Side-chain swaps in a minibinder against RsfS

The target is the ribosomal silencing factor RsfS from Acidobacteriota.

Target sequence: MENVDLFVNTVINAAEDKKAENIEVLKVSDLTTIADFFVIMTGNSKVQNQAIADAIVEKAGKKGLFSVEGYDLAEWILLDYGSVIVHIFTPEKREFYDLESLWADAEKILKRDEN

Starting binder sequence: MSIEEEVEELLENFDELFDKMEEKLERYAKSGDAEALEKLLGNLQALFPLFRVKLKRILGGDPEKFEEILEKMEKRYNKAESKIKEEIEKARRR

Here is the predicted structure of the unmutated complex.
């Protein structure tokens, strides 16, 4: 662990500044080797999703950012920070891909700064 | 852990998840449950990009090996996707 809780909180706060909705953190480390955590959220438009991604990269930094997928179409933007992958969906694509059902056994982690 | 060991671990995880998805496919196809099959298709289509991203992180420095492994993963993915779509069409016709 180093500061994964702090990193995730930074991501969440940046996303909330751009009005991201339904932010959920899934601990997937016991279920897959892809990552340790998924941070999943929804924006209401492609432009808002791009703004959310930009804010996250600005506040969390480019250090440790391995790749960005889907930025141009912005129906699903993936920010690969290695142990943490951030997923920014439009509502329709979030329902279609339904990562939450795919990883239904994952521990859901409450956002500490909101409580 | 070596690069070879990381690739092997990823492929085992990929195969385990695809085995589980194929079991669900068989079950939902038998019951003709088009809604469950459609959800399975969405999950399948999310899985492949996630594994590709991880594989790129491991093998991004070896593009020939990356493409070799990706092609094997893609072959299994394409087969599963085609089968799910076929079963959705069958279930909708009933």
């Amino acid at each position: 662990m180093e500061n994964v809780d702090l990193f995730v909180n930074t991501v969440i706060n940046a996303a909330e500044d751009k009005k991201a909705e339904n932010i959920e953190v899934l601990k997937v480390s016991d279920l897959t080797t892809i990552a340790d955590f998924f941070v999943i959220m929804t924006g209401n438009s492609k432009v808002q999703n791009q703004a959310i991604a930009d804010a996250i990269v600005e506040k969390a930094g480019k250090k440790g950012l391995f790749s960005v997928e889907g930025y141009d179409l912005a129906e699903w933007i993936l920010l690969d920070y290695g142990s943490v992958i951030v997923h920014i969906f439009t509502p329709e694509k979030r329902e279609f891909y339904d990562l939450e059902s795919l990883w239904a056994d994952a521990e859901k982690i409450l956002k500490r700064d909101e409580n | 852990m070596s690069i070879e060991e990381e690739v092997e671990e990823l492929l085992e995880n990929f195969d385990e998840l695809f085995d589980k998805m194929e079991e669900k496919l068989e079950r939902y196809a038998k019951s003709g449950d088009a809604e469950a099959l459609e959800k399975l298709l969405g999950n399948l289509q999310a899985l492949f990009p996630l594994f590709r991203v991880k594989l790129k992180r491991i093998l991004g420095g070896d593009p020939e090996k990356f493409e070799e492994i990706l092609e094997k993963m893609e072959k299994r993915y394409n087969k599963a996707e085609s089968k799910i779509k076929e079963e959705i069409e069958k279930a909708r016709r009933r």

All structures and binding effects here were computed, and only experiments could confirm them.

1. The binder swaps p.Tyr28Ile in helix 1 and p.Val53Ala in helix 2 ranked far worse than the starting design, which remained the baseline. Position 28 had no steady target contact with either side chain. Val53 had packed against target Glu69, Leu78 and Asp80, whereas the shorter alanine only grazed Asp80. Lost packing was a plausible cause, although removing the tyrosine might also have affected the binder's fold.

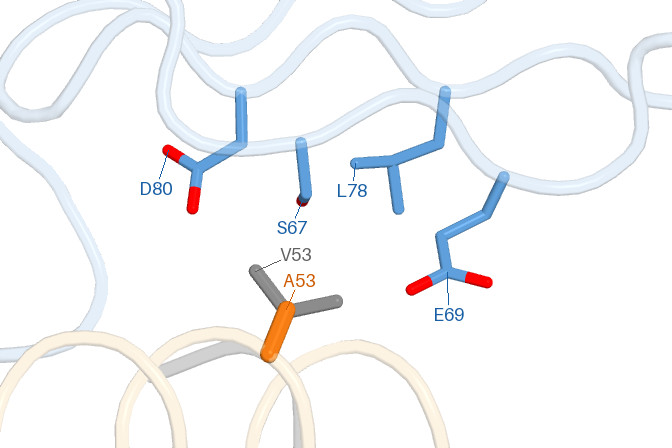
The p.Val53Ala swap beside target Ser67, Glu69, Leu78 and Asp80, with the old side chain gray, the new one orange and target residues blue. Here and below, any dashes link polar atoms that lie close in one sampled model; the text goes by what most predictions agree on, which may be fewer bonds.

2. Combining p.Leu47Gln and p.Arg57Lys in helix 2 was predicted to diminish binding greatly, and the variant could not be placed reliably on the target. Leu47 had rested on target Leu102 and Trp103. Arg57 had formed a salt bridge with target Asp80, hydrogen-bonded to the backbone of Ile34 and Gly82, and packed against Phe66 and Gly82. Glutamine brings polarity to a greasy patch, and lysine lacks arginine's broad hydrogen-bonding tip, so either could have been responsible.

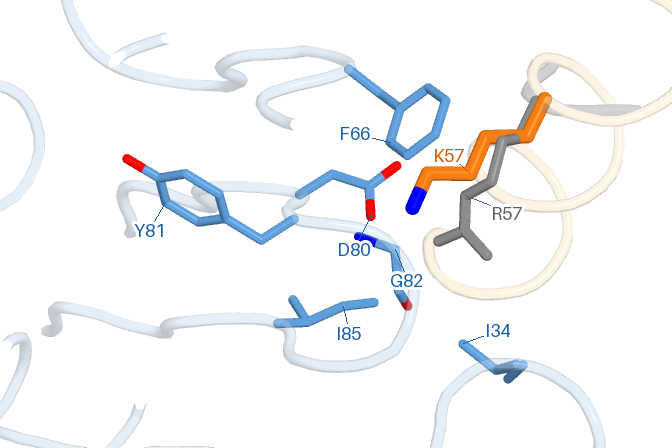
The p.Arg57Lys swap, laid onto the earlier design's pose, near target Ile34, Phe66, Asp80 and Gly82.

3. A variant with p.Gly42Trp and p.Ala46Leu, both in helix 2, underperformed badly in silico and yielded no trustworthy binding arrangement. Gly42 had lightly brushed target Phe96 and Tyr97, while Ala46 had packed against Trp76 and Tyr97. These small residues may have let the helix approach the aromatic rings closely, leaving little room for added bulk.

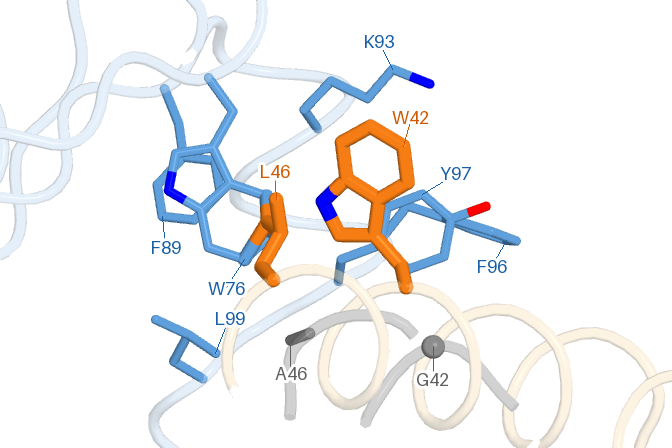
The p.Ala46Leu and p.Gly42Trp swaps near target Trp76, Phe96 and Tyr97.

4. On its own, p.Asn43Gly in helix 2 was far inferior by the score, leaving the complex's geometry uncertain. Asn43 had hydrogen-bonded to the backbone of target Tyr97 and Asp98 and leaned on Leu102. Glycine has no side chain to do either job and tends to loosen a helix, which probably accounted for the decline.

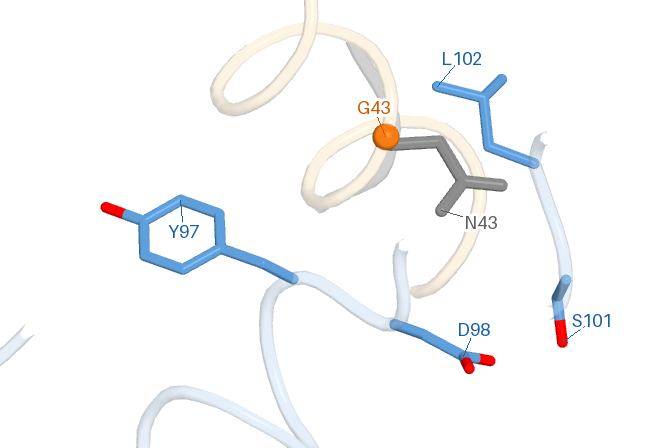
The p.Asn43Gly swap beside target Tyr97, Asp98, Ser101 and Leu102.

5. The neighboring swap p.Gly42Ala ranked far worse. The new methyl group turned glycine's glancing contact into packing against target Phe96. Elsewhere, binder Asn13 gave up its contacts with target Thr32 and the Thr33 backbone for a different hydrogen bond to Thr33, and binder Lys56 gained a salt bridge with target Glu69. These changes did not clearly explain the drop, but even a methyl may have nudged the helix out of place.

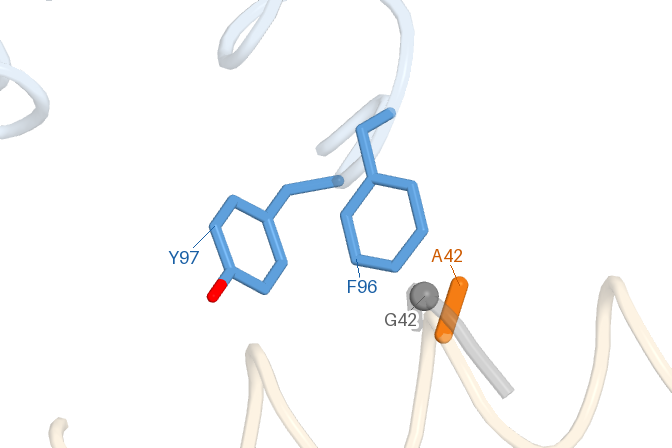
The p.Gly42Ala swap beside target Phe96 and Tyr97.

6. With p.Lys39Tyr in helix 2, predicted binding diminished sharply, so the starting design was still the baseline. Lysine's salt bridge with target Asp98 disappeared, and tyrosine only skimmed Ser101. Binder Asn13 and Lys56 rearranged as in the preceding variant. The bulky ring may have fitted poorly here, though the contacts did not settle the cause.

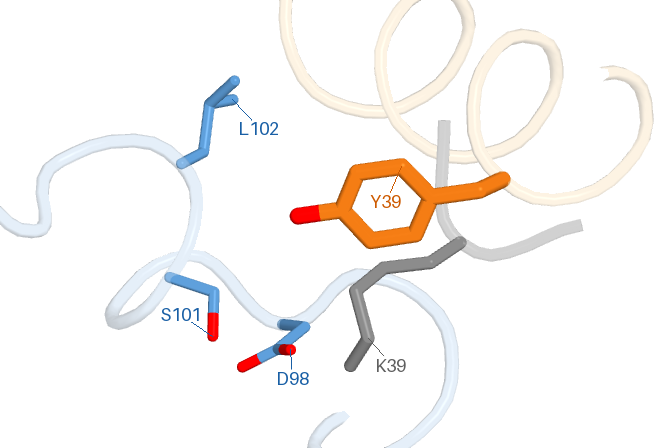
The p.Lys39Tyr swap near target Asp98, Ser101 and Leu102.

7. Together, p.Asn13Glu in helix 1 and p.Lys54Leu in helix 2 outperformed the starting design in silico and became the baseline. Glu13 kept asparagine's contacts with target Thr32 and the Thr33 backbone and added a hydrogen bond to Thr33. Leu54 gave up lysine's hydrogen bond to that backbone but packed against both Thr33 and Ile34. Binder Leu50 took over from Leu17 against target Trp103, and binder Lys56 paired with target Glu69. Glutamate suits threonine hydroxyls and leucine suits isoleucine, so either swap could have helped.

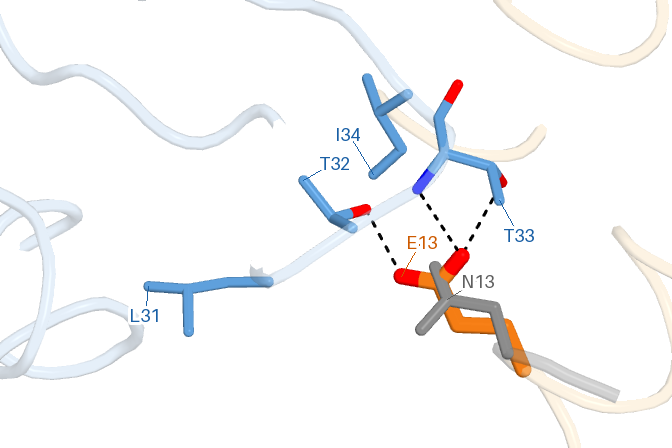
The p.Asn13Glu swap beside target Leu31, Thr32, Thr33 and Ile34.

8. The helix 2 swaps p.Lys39Asp, p.Leu47Ile and p.Leu54Asp ranked about level with the baseline and were not kept. Asp39 lost the salt bridge with target Asp98, Ile47 retained Leu102 but not Trp103, and Asp54 retained Ile34 but not Thr33. Binder Arg52 gained a salt bridge with target Glu69, while binder Val53 lost contact with target Asp80 and binder Arg57 lost its hydrogen bond to target Gly82. This tolerance suggested that the missing Asp98 bridge alone did not explain the result with Tyr39.

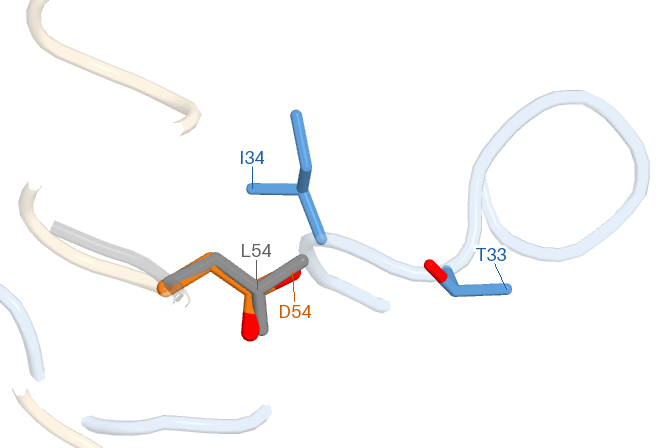
The p.Leu54Asp swap beside target Thr33 and Ile34.

9. Introducing p.Lys39Arg alone left predicted binding essentially unchanged, and lysine stayed. Arginine formed the same salt bridge with target Asp98. Both side chains are long and positively charged, and the larger tip brought no evident benefit.

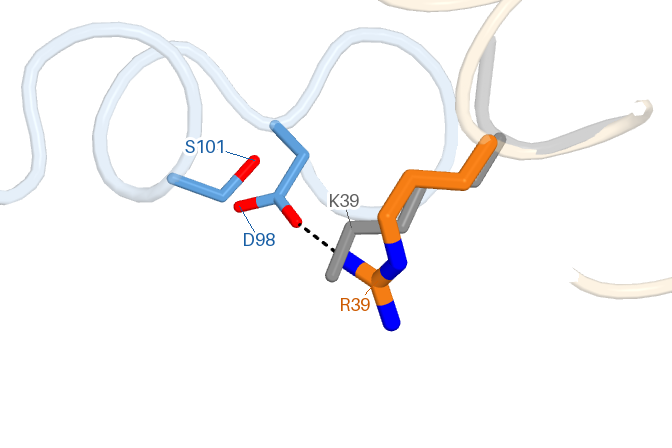
The p.Lys39Arg swap near target Asp98 and Ser101.

10. The single swap p.Asn43His was superior by the score and joined the baseline. In the previous baseline, Asn43 had hydrogen-bonded to target Ser101 as well as the Tyr97 and Asp98 backbone. Histidine dropped the Tyr97 bond, kept the others, and extended its packing from Leu102 to Asp98 and Ser101. Its ring probably covered this partly polar surface more fully while still supplying hydrogen bonds.

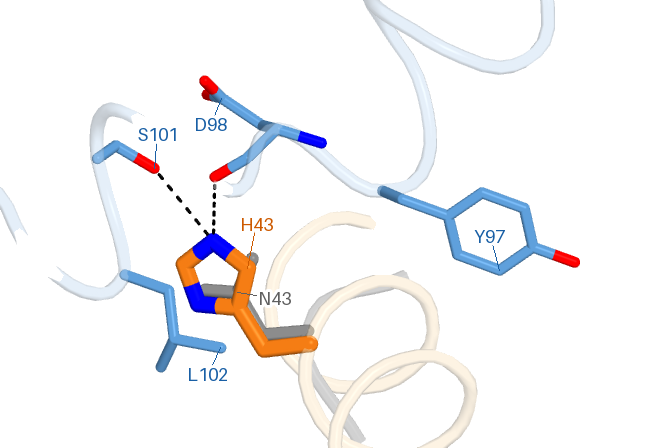
The p.Asn43His swap beside target Tyr97, Asp98, Ser101 and Leu102.

11. Pairing p.Glu13Arg with p.Val53Ile was predicted to diminish binding substantially. Arg13 lost glutamate's hydrogen bonds to target Thr32 and Thr33 and lay against Leu31 instead. Ile53 kept valine's packing on target Glu69 and Leu78 and also reached Asp80. Binder Leu47 left target Trp103, and binder Leu50 and Phe51 left target Ile34. Binder Leu17 and Leu10 picked up those respective partners, and binder Arg52 paired with target Glu69. The pattern suggested a shifted binder, without showing which swap moved it.

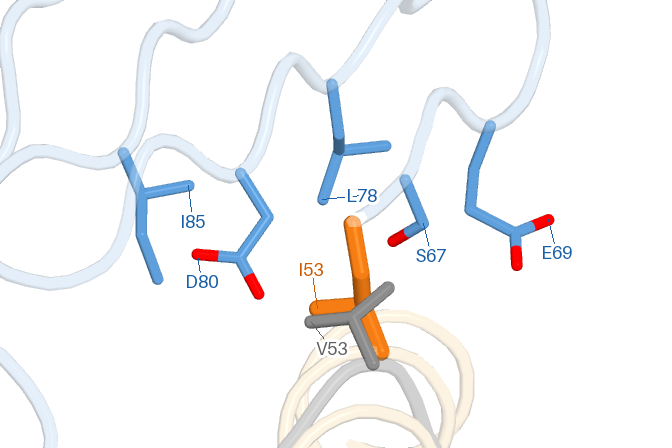
The p.Val53Ile swap near target Glu69, Leu78, Asp80 and Ile85.

12. The adjacent helix 2 swaps p.Lys56Arg and p.Arg57Ala ranked far worse, and no dependable model of the complex emerged. Arginine could in principle have maintained Lys56's salt bridge with target Glu69. Alanine, however, could not replace Arg57's bridge with target Asp80 or its bonds to the Ile34 and Gly82 backbone. Losing Arg57 was thus the likelier cause, though it was not tested alone.

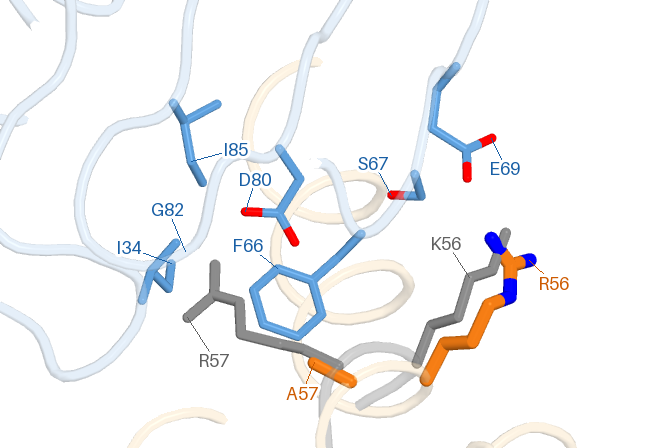
The p.Arg57Ala and p.Lys56Arg swaps, laid onto the earlier design's pose, near target Ile34, Glu69, Asp80 and Gly82.

13. A variant carrying p.His43Ile and p.Leu50Ile in helix 2 was markedly inferior by the score, with its placement on the target unresolved. Isoleucine's side chain could not reproduce His43's hydrogen bonds to target Asp98 and Ser101. Leu50 had nestled against target Ile34, Phe38 and Trp103, where isoleucine would be equally hydrophobic but branch closer to the backbone. Lost polarity, altered shape or both may have mattered.

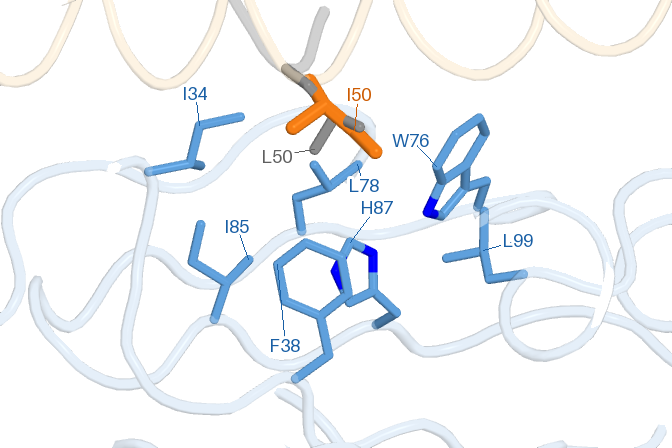
The p.Leu50Ile swap among target Ile34, Phe38, Trp76 and Leu78.

14. With p.Arg52His and p.Val53Arg in helix 2, the variant underperformed in silico and was set aside. Neither residue at position 52 touched the target steadily. Arg53 kept valine's packing on target Glu69 and Leu78, reached Asp80 and hydrogen-bonded to Ser67, but binder Lys56 lost its salt bridge with Glu69. The long, positive side chain may have displaced its neighbor, offsetting its own new contacts.

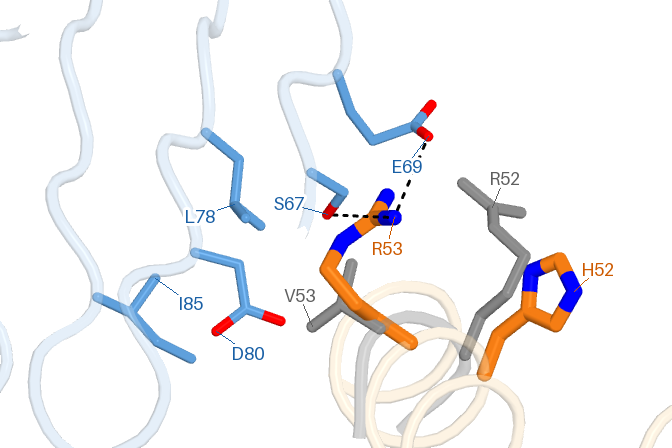
The p.Val53Arg and p.Arg52His swaps near target Ser67, Glu69, Leu78 and Asp80.

15. The helix 2 combination p.Leu41Gly, p.Gln45Met and p.Arg52Lys was comparable by the score, so the baseline stood. Glycine lost Leu41's packing on target Phe96, methionine lay against Phe96 and Tyr97 as glutamine had, and position 52 still had no steady partner. Either the Leu41 contact mattered little, or methionine's affinity for aromatic rings compensated in the model.

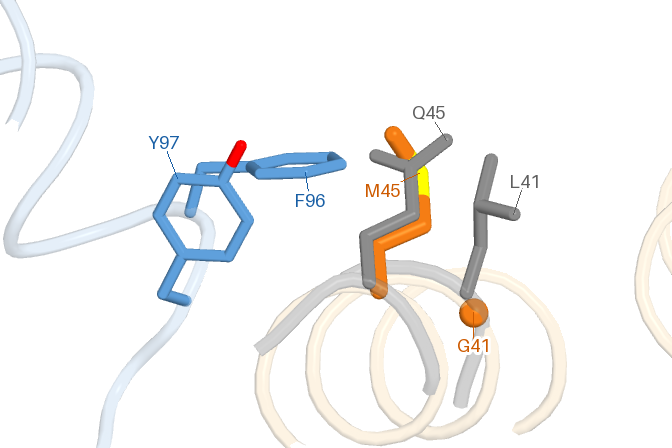
The p.Gln45Met and p.Leu41Gly swaps beside target Phe96 and Tyr97.

16. In helix 1, p.Glu4Ala and p.Arg27Lys made no appreciable difference to the ranking and were not carried forward. Neither position made steady contact with the target before or after, consistent with the neutral outcome.

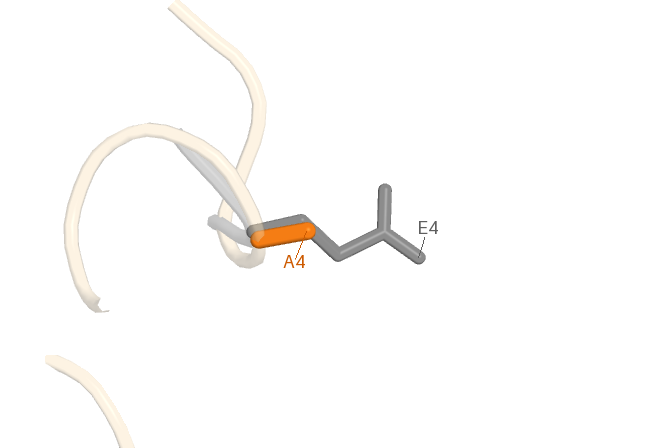
The p.Glu4Ala swap, with no target residue close enough to be drawn.

17. The helix 2 swaps p.Ala34Leu, p.Leu44Val and p.Pro49Val were predicted to boost binding, and all entered the baseline. Binder positions 34 and 44 lacked steady target contacts throughout, and Val49 packed against target Trp76 just as proline had. The contacts therefore did not explain the gain. Valine may have restored a backbone hydrogen bond that proline cannot donate, or the other swaps may have improved the binder's internal packing.

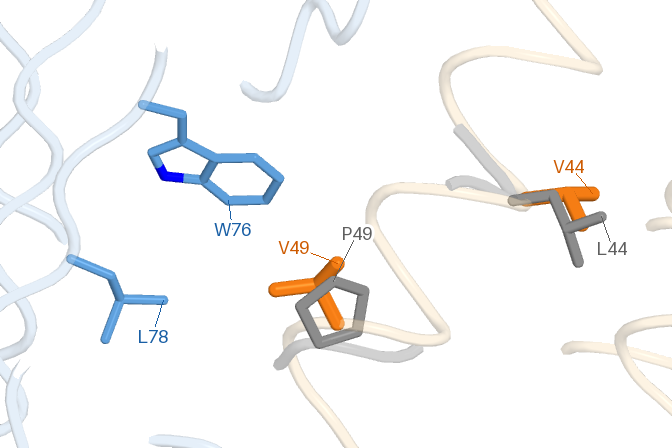
The p.Pro49Val and p.Leu44Val swaps with target Trp76 and Leu78.

18. Combining p.Glu13Ile in helix 1 with p.Glu38Gln and p.Val53Ile in helix 2 ranked far worse. Ile13 abandoned the hydrogen bonds to target Thr32 and Thr33 and packed on Leu31. Position 38 still only grazed target Phe96, and Ile53 had the same partners as valine. Binder Leu47 and Leu50 lost target Trp103 and Ile34, respectively. This echoed variant 11, but both variants replaced Glu13 and introduced Ile53, so those effects could not be separated.

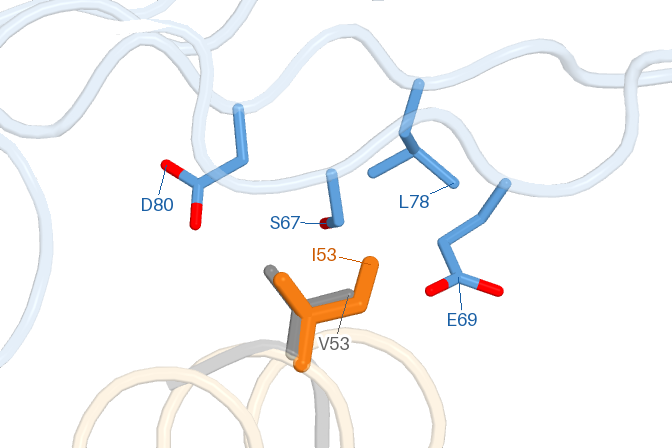
The p.Val53Ile swap near target Ser67, Glu69, Leu78 and Asp80.

The best design overall was variant 17, which carried p.Asn13Glu, p.Ala34Leu, p.Asn43His, p.Leu44Val, p.Pro49Val and p.Lys54Leu. It ranked far better than the starting design, and its interface was predicted with confidence.

Final binder sequence: MSIEEEVEELLEEFDELFDKMEEKLERYAKSGDLEALEKLLGHVQALFVLFRVLLKRILGGDPEKFEEILEKMEKRYNKAESKIKEEIEKARRR

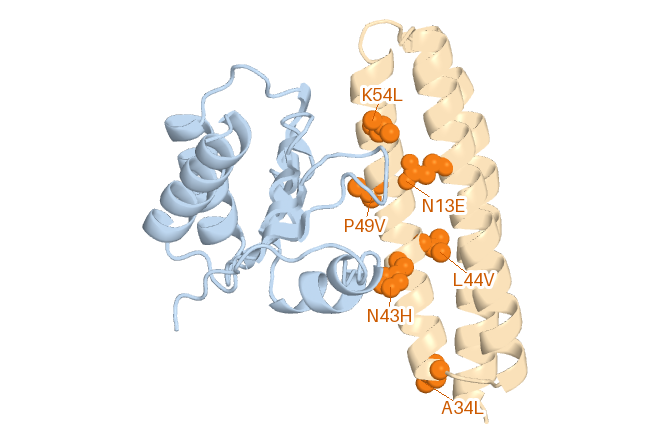
The whole final complex, with the target pale blue, the binder pale orange and side chains that differ from the start as orange spheres.

For this target, the predictions favored a binder whose second helix laid closely fitting hydrophobic side chains across the site. Binder Ala46 and Val49 met target Trp76, Leu47 met Leu102 and Trp103, and Leu50, Phe51 and Leu54 gathered around target Ile34. Compact residues appeared preferable at binder positions 42, 46 and 53. Even alanine in place of Gly42 ranked far worse, and every variant replacing Val53 underperformed, though always alongside other swaps.

The favored polar anchors were binder Glu13 against target Thr32 and Thr33, His43 against Asp98 and Ser101, and Arg57 against Asp80 and the nearby backbone, with binder Lys56 pairing with target Glu69. Histidine at position 43 was the only improvement isolated to one swap. Binder position 39 tolerated either charge, and position 54 accepted aspartate in one combination.

The predictions argued against glycine at binder position 43, tyrosine at 39 and added bulk at 42. Less certainly, because those swaps came in groups, they disfavored replacing Glu13 with arginine or isoleucine, making position 47 polar, reshaping Leu50 or giving up Arg57.